# Designing a minibinder for an ASCH domain protein, swap by swap

The target is an ASCH domain-containing protein from Lentisphaerota, and ASCH domains are generally thought to bind RNA. The binder is an 85-residue helical minibinder. Everything here, structures and binding outcomes alike, comes out of a computer model; nothing was measured.

Target sequence: MKVLSVRQPWAWLIVSGFKNIENRTWKTDYRGELFIHASQGFDWTALEWLEQFWEYQTLVCRHFGIRGPSITMRKEEFGAIVGYADLTDCVRNANSIWAMPGCWHWELHRALQLAPIQMKGRLGIFEIPEPEALR

Starting binder sequence: MRYFTKEMVRYALDELDSGSGKYNVILILVLLRKLGGRAEKLYREMVRVFKKTLDSEPAQEYIEENREEFREVFREALEELERRR

Folding the sequences together gives this model.
Amino acid sequence: MKVLSVRQPWAWLIVSGFKNIENRTWKTDYRGELFIHASQGFDWTALEWLEQFWEYQTLVCRHFGIRGPSITMRKEEFGAIVGYADLTDCVRNANSIWAMPGCWHWELHRALQLAPIQMKGRLGIFEIPEPEALR
Amino acid sequence: MRYFTKEMVRYALDELDSGSGKYNVILILVLLRKLGGRAEKLYREMVRVFKKTLDSEPAQEYIEENREEFREVFREALEELERRR
Repeated sequence: MKVLSVRQPWAWLIVSGFKNIENRTWKTDYRGELFIHASQGFDWTALEWLEQFWEYQTLVCRHFGIRGPSITMRKEEFGAIVGYADLTDCVRNANSIWAMPGCWHWELHRALQLAPIQMKGRLGIFEIPEPEALR
Repeated sequence: MRYFTKEMVRYALDELDSGSGKYNVILILVLLRKLGGRAEKLYREMVRVFKKTLDSEPAQEYIEENREEFREVFREALEELERRR
């Protein structure tokens, strides 16, 4: 299994299907199934970003009744694999509200949330044996 | 104050009035942070409770236990936002 560690709440946003871009300063040639490991910490800077995101979504999507994601966190969703997505491309100029300028934009599709699998994270894309729980 | 803030305050009040006991904790944190002033105490307590466990459930319980204070803060914020039209 190929795994990437992501801080919460960003990991949750990915595996729940709301966030289709992972922003990194480095590119990858890997394509295919990427398991999302939620690291131990909560990224508190996300509150400011989510305020701006919800402000934009409310303004643009008002006519469609969209109010943004309902985010809850469980302690088991930290230090754990929480799902996966299909890594389909890695570009500089993704057309997504999740894409940060100046980053490589890892395009993610077909996200799926999994029951959390506790494990320690590592830097970069790392590989682990497939847990029996996923068989 | 932005039109989004008015809408999200209404959403939070609807949750508080629903009787479900299920709250959008991260949204409430975002909203309390944004409102400042009278919301500052609740923001600090919500951060403390959520940060301690990194779990929404204790924060859900804190909101429910202090439901009237949350309602008061958000209702006052909504009234102020509507007055500024």

The site combines a helical stretch of the target with nearby loops. The helices offer greasy Trp44, Leu47, Leu50 and Trp54 beside acidic Glu48, Glu51 and Glu55. The loops add Phe42, Ile66, Ile71, Met73 and Phe78, along with basic Arg62, Arg74 and Lys75. A surface like this should suit oily side chains over the greasy patches and well-placed charges around them.

Each round tests one or two swaps on the template, the best design so far. A variant replaces the template only if it is predicted to bind better.

## Round 1: p.Phe50Ile

Phe50 sits on the binder's third helix, packed against the target's Phe42, Trp44 and Met73. The swap trades its aromatic ring for a smaller, branched aliphatic chain.

The p.Phe50Ile change seems to hurt, so in this model the template stays as it was. Ile50 still reaches Trp44 but loses Phe42 and Met73. The likely reason is size: isoleucine is probably too small to cover all three.

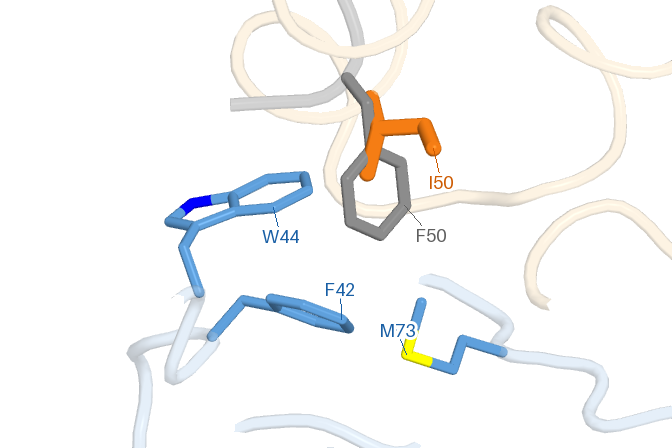
The p.Phe50Ile swap beside target residues Phe42, Trp44 and Met73, with the old side chain in gray, the new one in orange and the target in blue. Each close-up shows one of several predicted models, with close polar atoms joined by dashes; only those that persist from model to model count as bonds in the text.

## Round 2: p.Ser18Ala

Ser18 lies on the binder's first helix and has no steady contact with the target. Alanine removes its hydroxyl group.

The variant's predicted affinity probably stays level with the running best, and the template is kept. Ala18 makes no steady contact either, which probably explains the lack of effect.

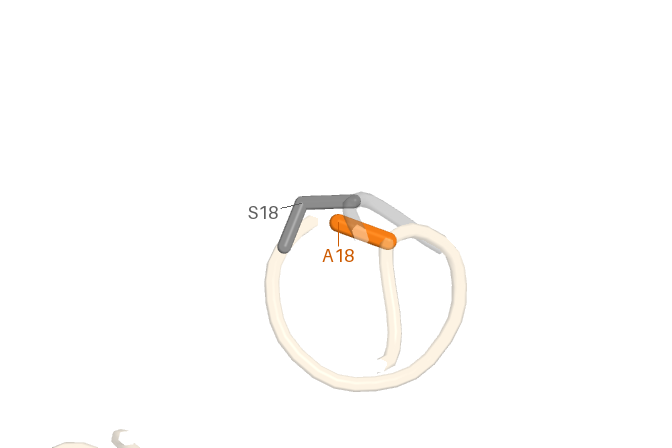
The p.Ser18Ala swap, with no target residue close enough to be drawn.

## Round 3: p.Ser56Thr

Ser56 is on the binder's fourth helix. It packs on the target's Thr72, pairs backbone to backbone with Met73, and its side chain also hydrogen-bonds to Met73's backbone. Threonine keeps the hydroxyl and adds a methyl group.

Probably, p.Ser56Thr leaves the binder holding the target more tightly, by the model's reckoning, and it joins the template. Thr56 keeps every one of those contacts and now packs on Met73 too. The extra methyl likely adds greasy contact at no polar cost.

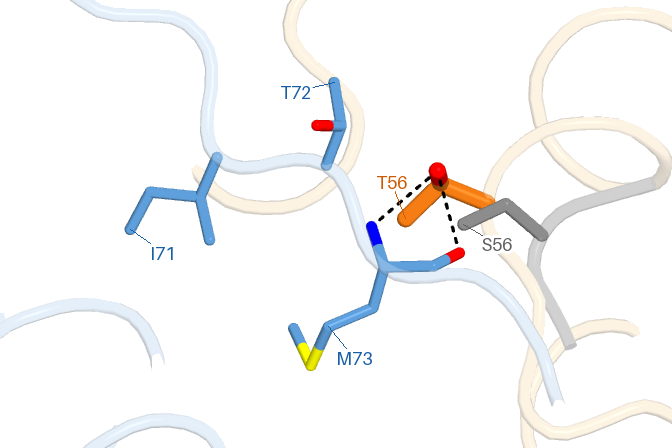
The p.Ser56Thr swap beside target residues Ile71, Thr72 and Met73.

## Round 4: p.Glu7Asp + p.Met8Phe

Both positions are on the binder's first helix. Glu7 packs on the target's Thr58 and forms a salt bridge with Arg62, while Met8 packs on Trp54. One swap shortens an acid; the other replaces a flexible chain with an aromatic ring.

Together, the changes seem to do nothing to predicted binding, and the template stands. Asp7 gives up Thr58 and Arg62 for Ile66, while Phe8 keeps Trp54 and also reaches Ile66. Perhaps the added greasy contact offsets the lost charge pair, but the two effects can't be separated here.

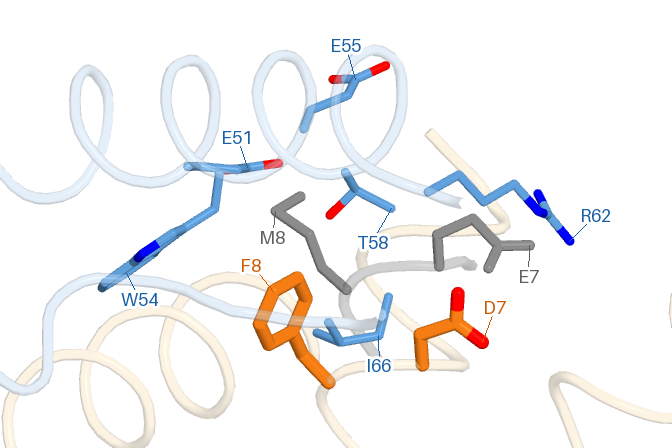
The p.Glu7Asp + p.Met8Phe pair near target residues Glu51, Trp54, Glu55, Thr58, Arg62 and Ile66.

## Round 5: p.Glu7Asp

This round tests the shorter acid alone. The template's Glu7 again touches the target's Thr58 and pairs with Arg62.

The variant's affinity probably stays level with the running best in this prediction, so Glu7 remains. Asp7 loses Thr58 but now packs on Arg62 and keeps the salt bridge. The preserved negative charge may be why so little changes.

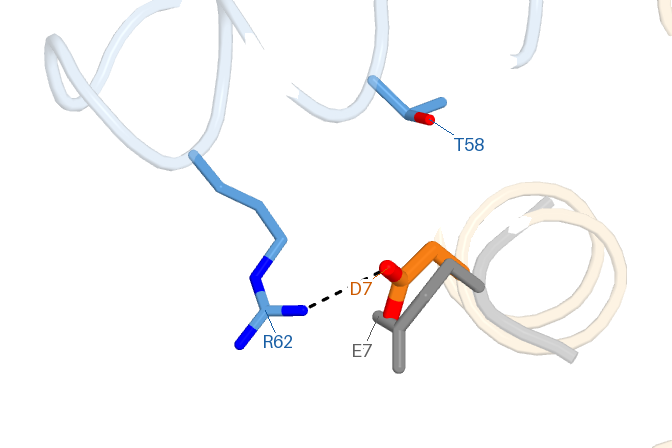
The p.Glu7Asp swap beside target residues Thr58 and Arg62.

## Round 6: p.Glu15Lys

Glu15, farther along the binder's first helix, forms a salt bridge with the target's Arg67. Lysine reverses its charge.

Probably, p.Glu15Lys leaves the binder gripping the target just as tightly, as modelled, and the template is unchanged. Lys15 makes no steady contact, as expected when a positive side chain faces a positive arginine. The lost salt bridge was probably worth little.

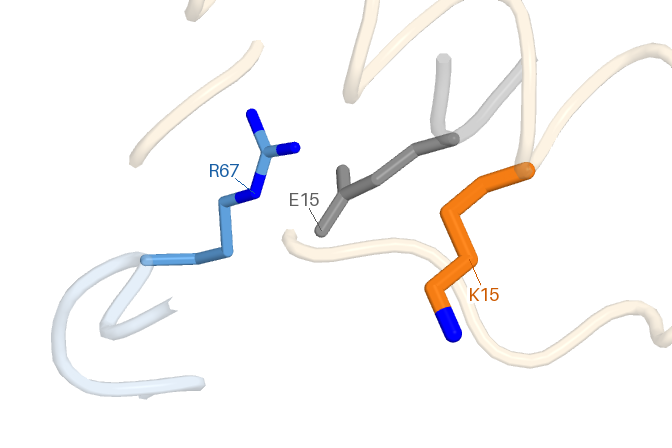
The p.Glu15Lys swap beside target residue Arg67.

## Round 7: p.Lys51Phe + p.Leu54Phe

Lys51, on the binder's third helix, packs on the target's Trp44. Leu54, in the loop that follows, packs on Phe78 and pairs backbone to backbone with Lys75. Both become phenylalanine.

The paired change seems to hurt badly in the model, and neither swap is carried forward. Phe51 still packs on Trp44, and Phe54 touches both Phe42 and Phe78, but the backbone pairing with Lys75 is gone. Bulky rings may disturb the loop, though the pair doesn't show which swap is responsible.

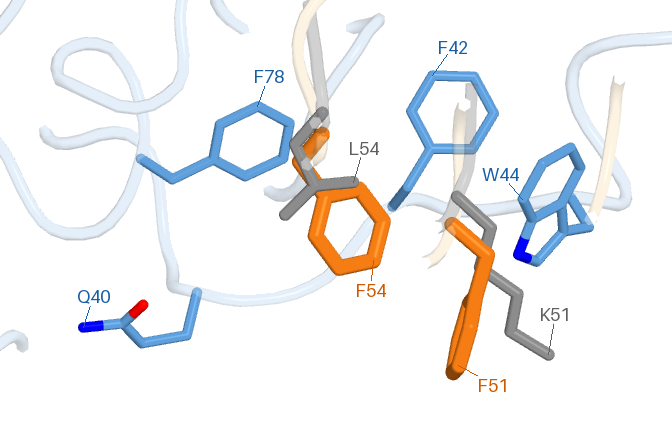
The p.Lys51Phe + p.Leu54Phe pair near target residues Gln40, Phe42, Trp44 and Phe78.

## Round 8: p.Tyr23Phe + p.Tyr43Phe

Tyr23, in a binder loop, only grazes the target's Ser70. Tyr43, on the third helix, packs on Leu47. Each swap removes a hydroxyl and keeps the ring.

The double variant's predicted affinity probably stays level with the running best, and both tyrosines stay. Phe23 has no steady contact, while Phe43 still packs on Leu47. Neither hydroxyl was bonding to the target, so losing them probably costs little.

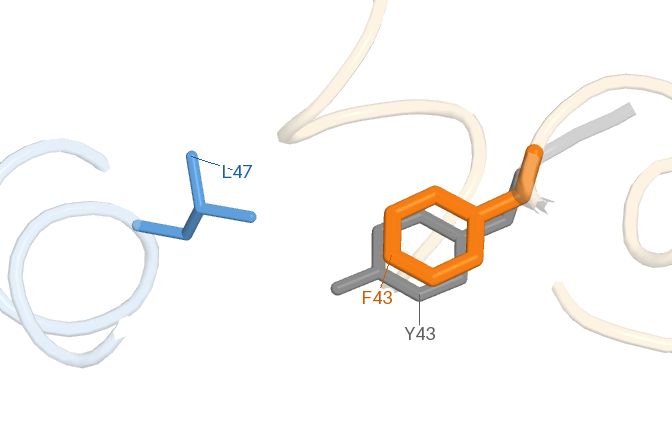
The p.Tyr43Phe swap beside target residue Leu47.

## Round 9: p.Lys51Glu

Lys51 returns, this time without a partner swap. It packs on the target's Trp44, and glutamate reverses its charge.

Probably, p.Lys51Glu leaves the binder holding on just as tightly, according to the model, and the template keeps its lysine. Glu51 hardly meets Trp44, although the binder's Leu29 now packs there. This position seems to have little need for a positive charge.

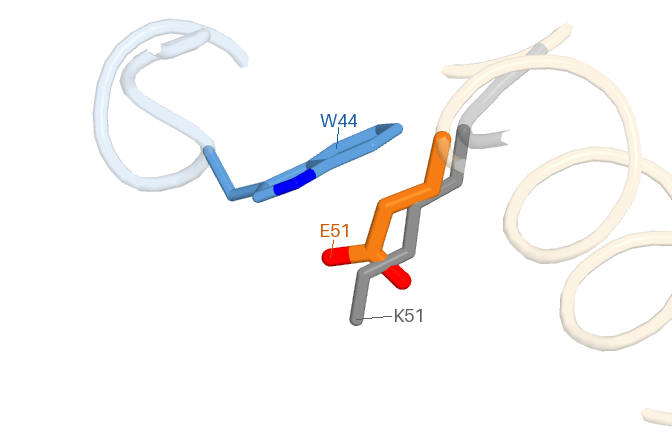
The p.Lys51Glu swap beside target residue Trp44.

## Round 10: p.Leu54Lys

Leu54 also returns alone, packing on the target's Phe78 and pairing through its backbone with Lys75. Lysine offers a long chain with a charged end.

The p.Leu54Lys change seems to do nothing to predicted binding, so leucine stays in the template. Lys54 keeps both contacts and adds a side-chain hydrogen bond to Gln40's backbone. Giving up a greasy side chain for a charged one may cancel that gain.

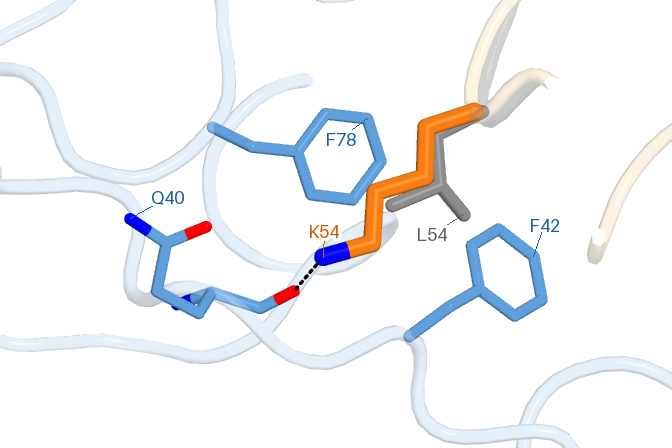
The p.Leu54Lys swap near target residues Gln40, Phe42 and Phe78.

## Round 11: p.Asn24Leu + p.Leu54Trp

Asn24, in a binder loop, packs on the target's Trp54 and Ser70, and its side chain hydrogen-bonds to Pro69's backbone. The binder's Leu54 makes its usual contacts with Phe78 and Lys75. One swap removes a polar group; the other adds a large aromatic one.

The pair's affinity probably sinks below the running best, on the model's estimate, and neither swap is kept. The binder's new Trp54 packs on the target's Phe42, Trp44 and Phe78 and keeps the backbone pairing, yet Leu24 barely meets Ser70. Losing asparagine's hydrogen bond may outweigh the new aromatic contact, but the blame can't be assigned to one swap.

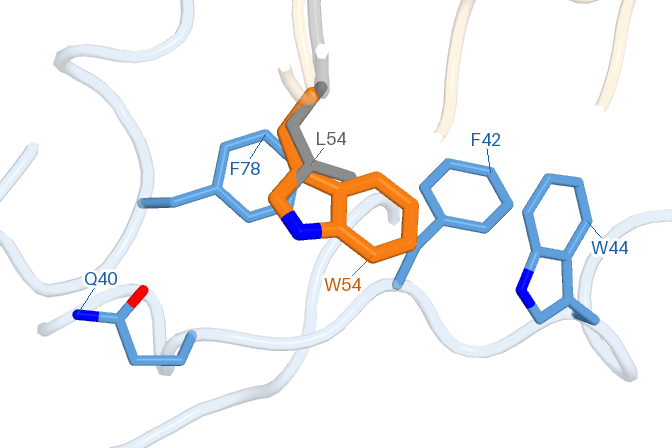
The p.Leu54Trp swap near target residues Gln40, Phe42, Trp44 and Phe78.

## Round 12: p.Glu15Arg

Glu15 and its salt bridge with the target's Arg67 are tested again, now with arginine as the replacement.

Probably, p.Glu15Arg leaves the binder attached just as tightly in the prediction, and Glu15 stays. Like lysine, Arg15 finds no steady contact, in keeping with two positive charges repelling each other.

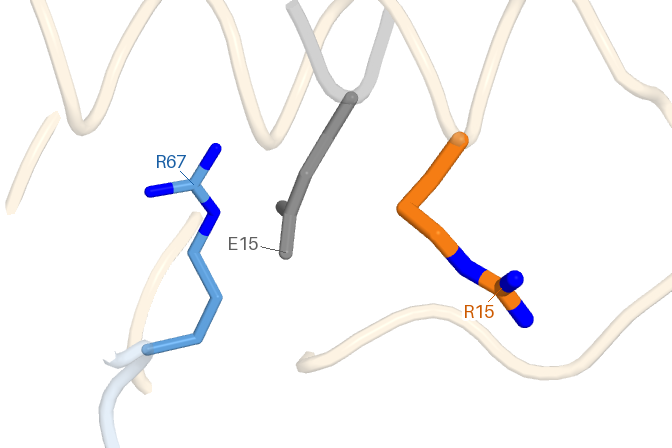
The p.Glu15Arg swap beside target residue Arg67.

## Round 13: p.Lys51Ala

Here Lys51, still packed on the target's Trp44, is cut back to a single methyl group.

The p.Lys51Ala change seems to do nothing to modelled binding, and the template is unchanged. Ala51 still packs on Trp44, so the long, charged chain is probably dispensable.

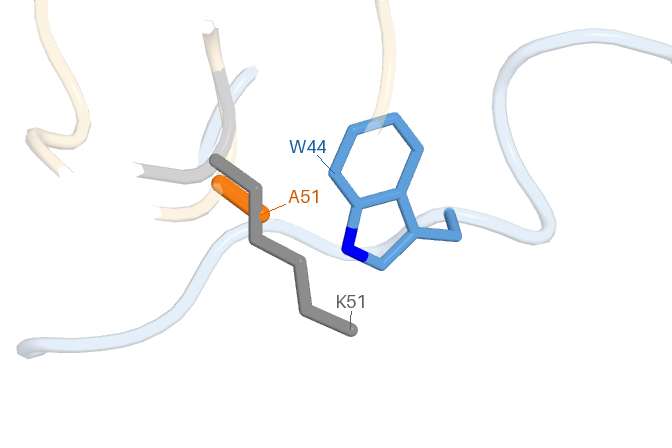
The p.Lys51Ala swap beside target residue Trp44.

## Round 14: p.Phe4Ala

Phe4, near the start of the binder's first helix, packs on the target's Glu55 and Leu59. Alanine removes the whole ring.

The variant's predicted affinity probably rises above the running best, and Ala4 enters the template. Ala4 packs on Glu55 and Thr58, while the binder's Lys34 gains a salt bridge with Glu55. A smaller residue may suit this partly polar spot better, though other contacts are lost and the tally doesn't settle the matter.

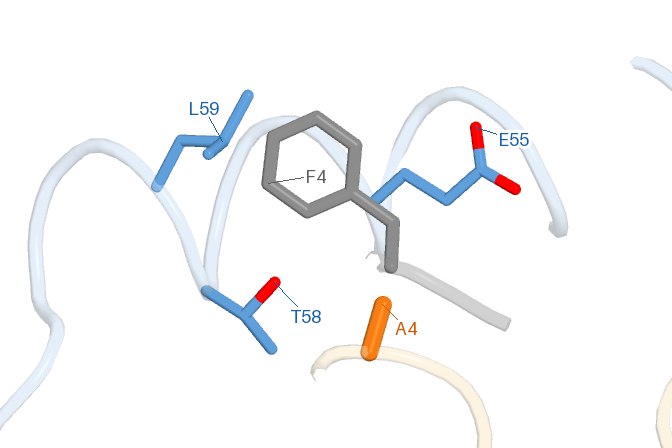
The p.Phe4Ala swap near target residues Glu55, Thr58 and Leu59.

## Round 15: p.Thr5Asn

Thr5 is Ala4's neighbor on the binder's first helix and has no steady contact with the target. Asparagine is a little larger and more polar.

Probably, p.Thr5Asn leaves the binder holding the target less tightly, in the model's view, so Thr5 stays. Asn5 just grazes Glu51 and Glu55, and the binder's Glu7 even regains its salt bridge with Arg62. The contacts don't explain the loss.

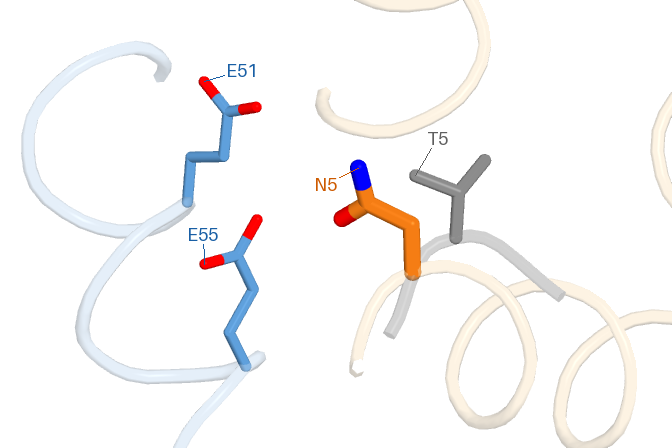
The p.Thr5Asn swap near target residues Glu51 and Glu55.

## Round 16: p.Ile26Met + p.Leu54Lys

Ile26, on the binder's second helix, packs on the target's Phe42 and Ile71. Leu54 packs on Phe78. Methionine brings a longer, more flexible greasy chain, and lysine returns at 54.

Together, the changes seem to help predicted binding, and both enter the template. Met26 keeps its contacts and adds Leu50. Lys54 keeps Phe78, hydrogen-bonds to Gln40's backbone and side chain, and pairs through its backbone with Lys75. Greasy reach and new polar contacts may both contribute; the pair doesn't separate them.

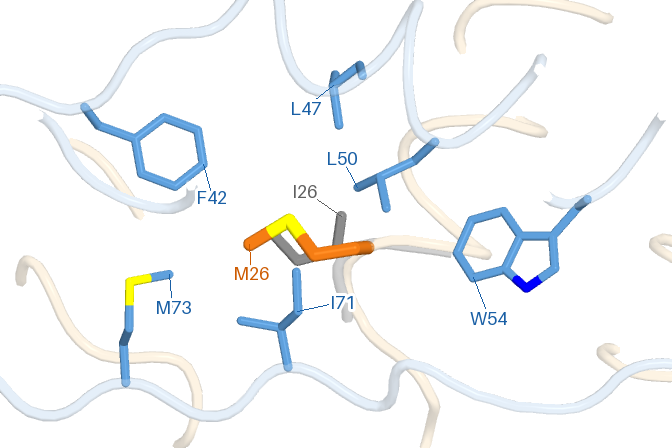
The p.Ile26Met swap near target residues Phe42, Leu47, Leu50, Trp54, Ile71 and Met73.

## The best design

The overall best is this last template, with p.Phe4Ala + p.Ile26Met + p.Leu54Lys + p.Ser56Thr relative to the start. It is predicted to bind far better than the starting design.

Final binder sequence: MRYATKEMVRYALDELDSGSGKYNVMLILVLLRKLGGRAEKLYREMVRVFKKTKDTEPAQEYIEENREEFREVFREALEELERRR

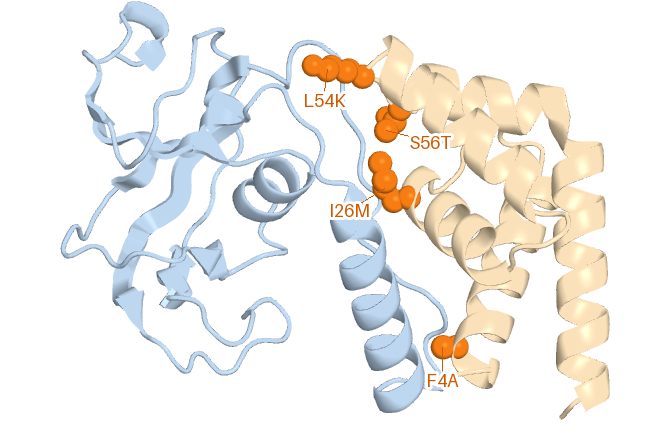
The whole final complex, with the target in pale blue, the binder in pale orange and the side chains that differ from the start as orange spheres.

## What this target wants from a binder

The predictions favor a greasy core. Position 50 seems to want a large aromatic side chain for the target's Phe42, Trp44 and Met73; isoleucine falls short. Position 26 accepts a long, flexible greasy chain, although methionine was tested only alongside Lys54.

Around that core, polar groups do best with a partner. Threonine suits position 56, where it combines a hydrogen bond with greasy contact. Lysine is tolerated alone at 54 and appears in a winning pair, whereas phenylalanine and tryptophan there appear only in losing pairs. Asn24 looks worth keeping for its hydrogen bond, but its loss was never tested alone. The binder's Lys34 faces the acidic Glu51 and Glu55, a sensible match of charges that no swap tested directly.

On the first helix, the predictions favor alanine over phenylalanine at 4 and threonine over asparagine at 5, the latter for reasons the contacts don't reveal. An acid at 7 looks like a safe choice. Positions 15, 18 and 51 tolerate the single swaps tried, so they may offer room for other design needs. The main things to avoid are shrinking the aromatic anchor at 50 and assuming that more contacts will always improve the predicted binding.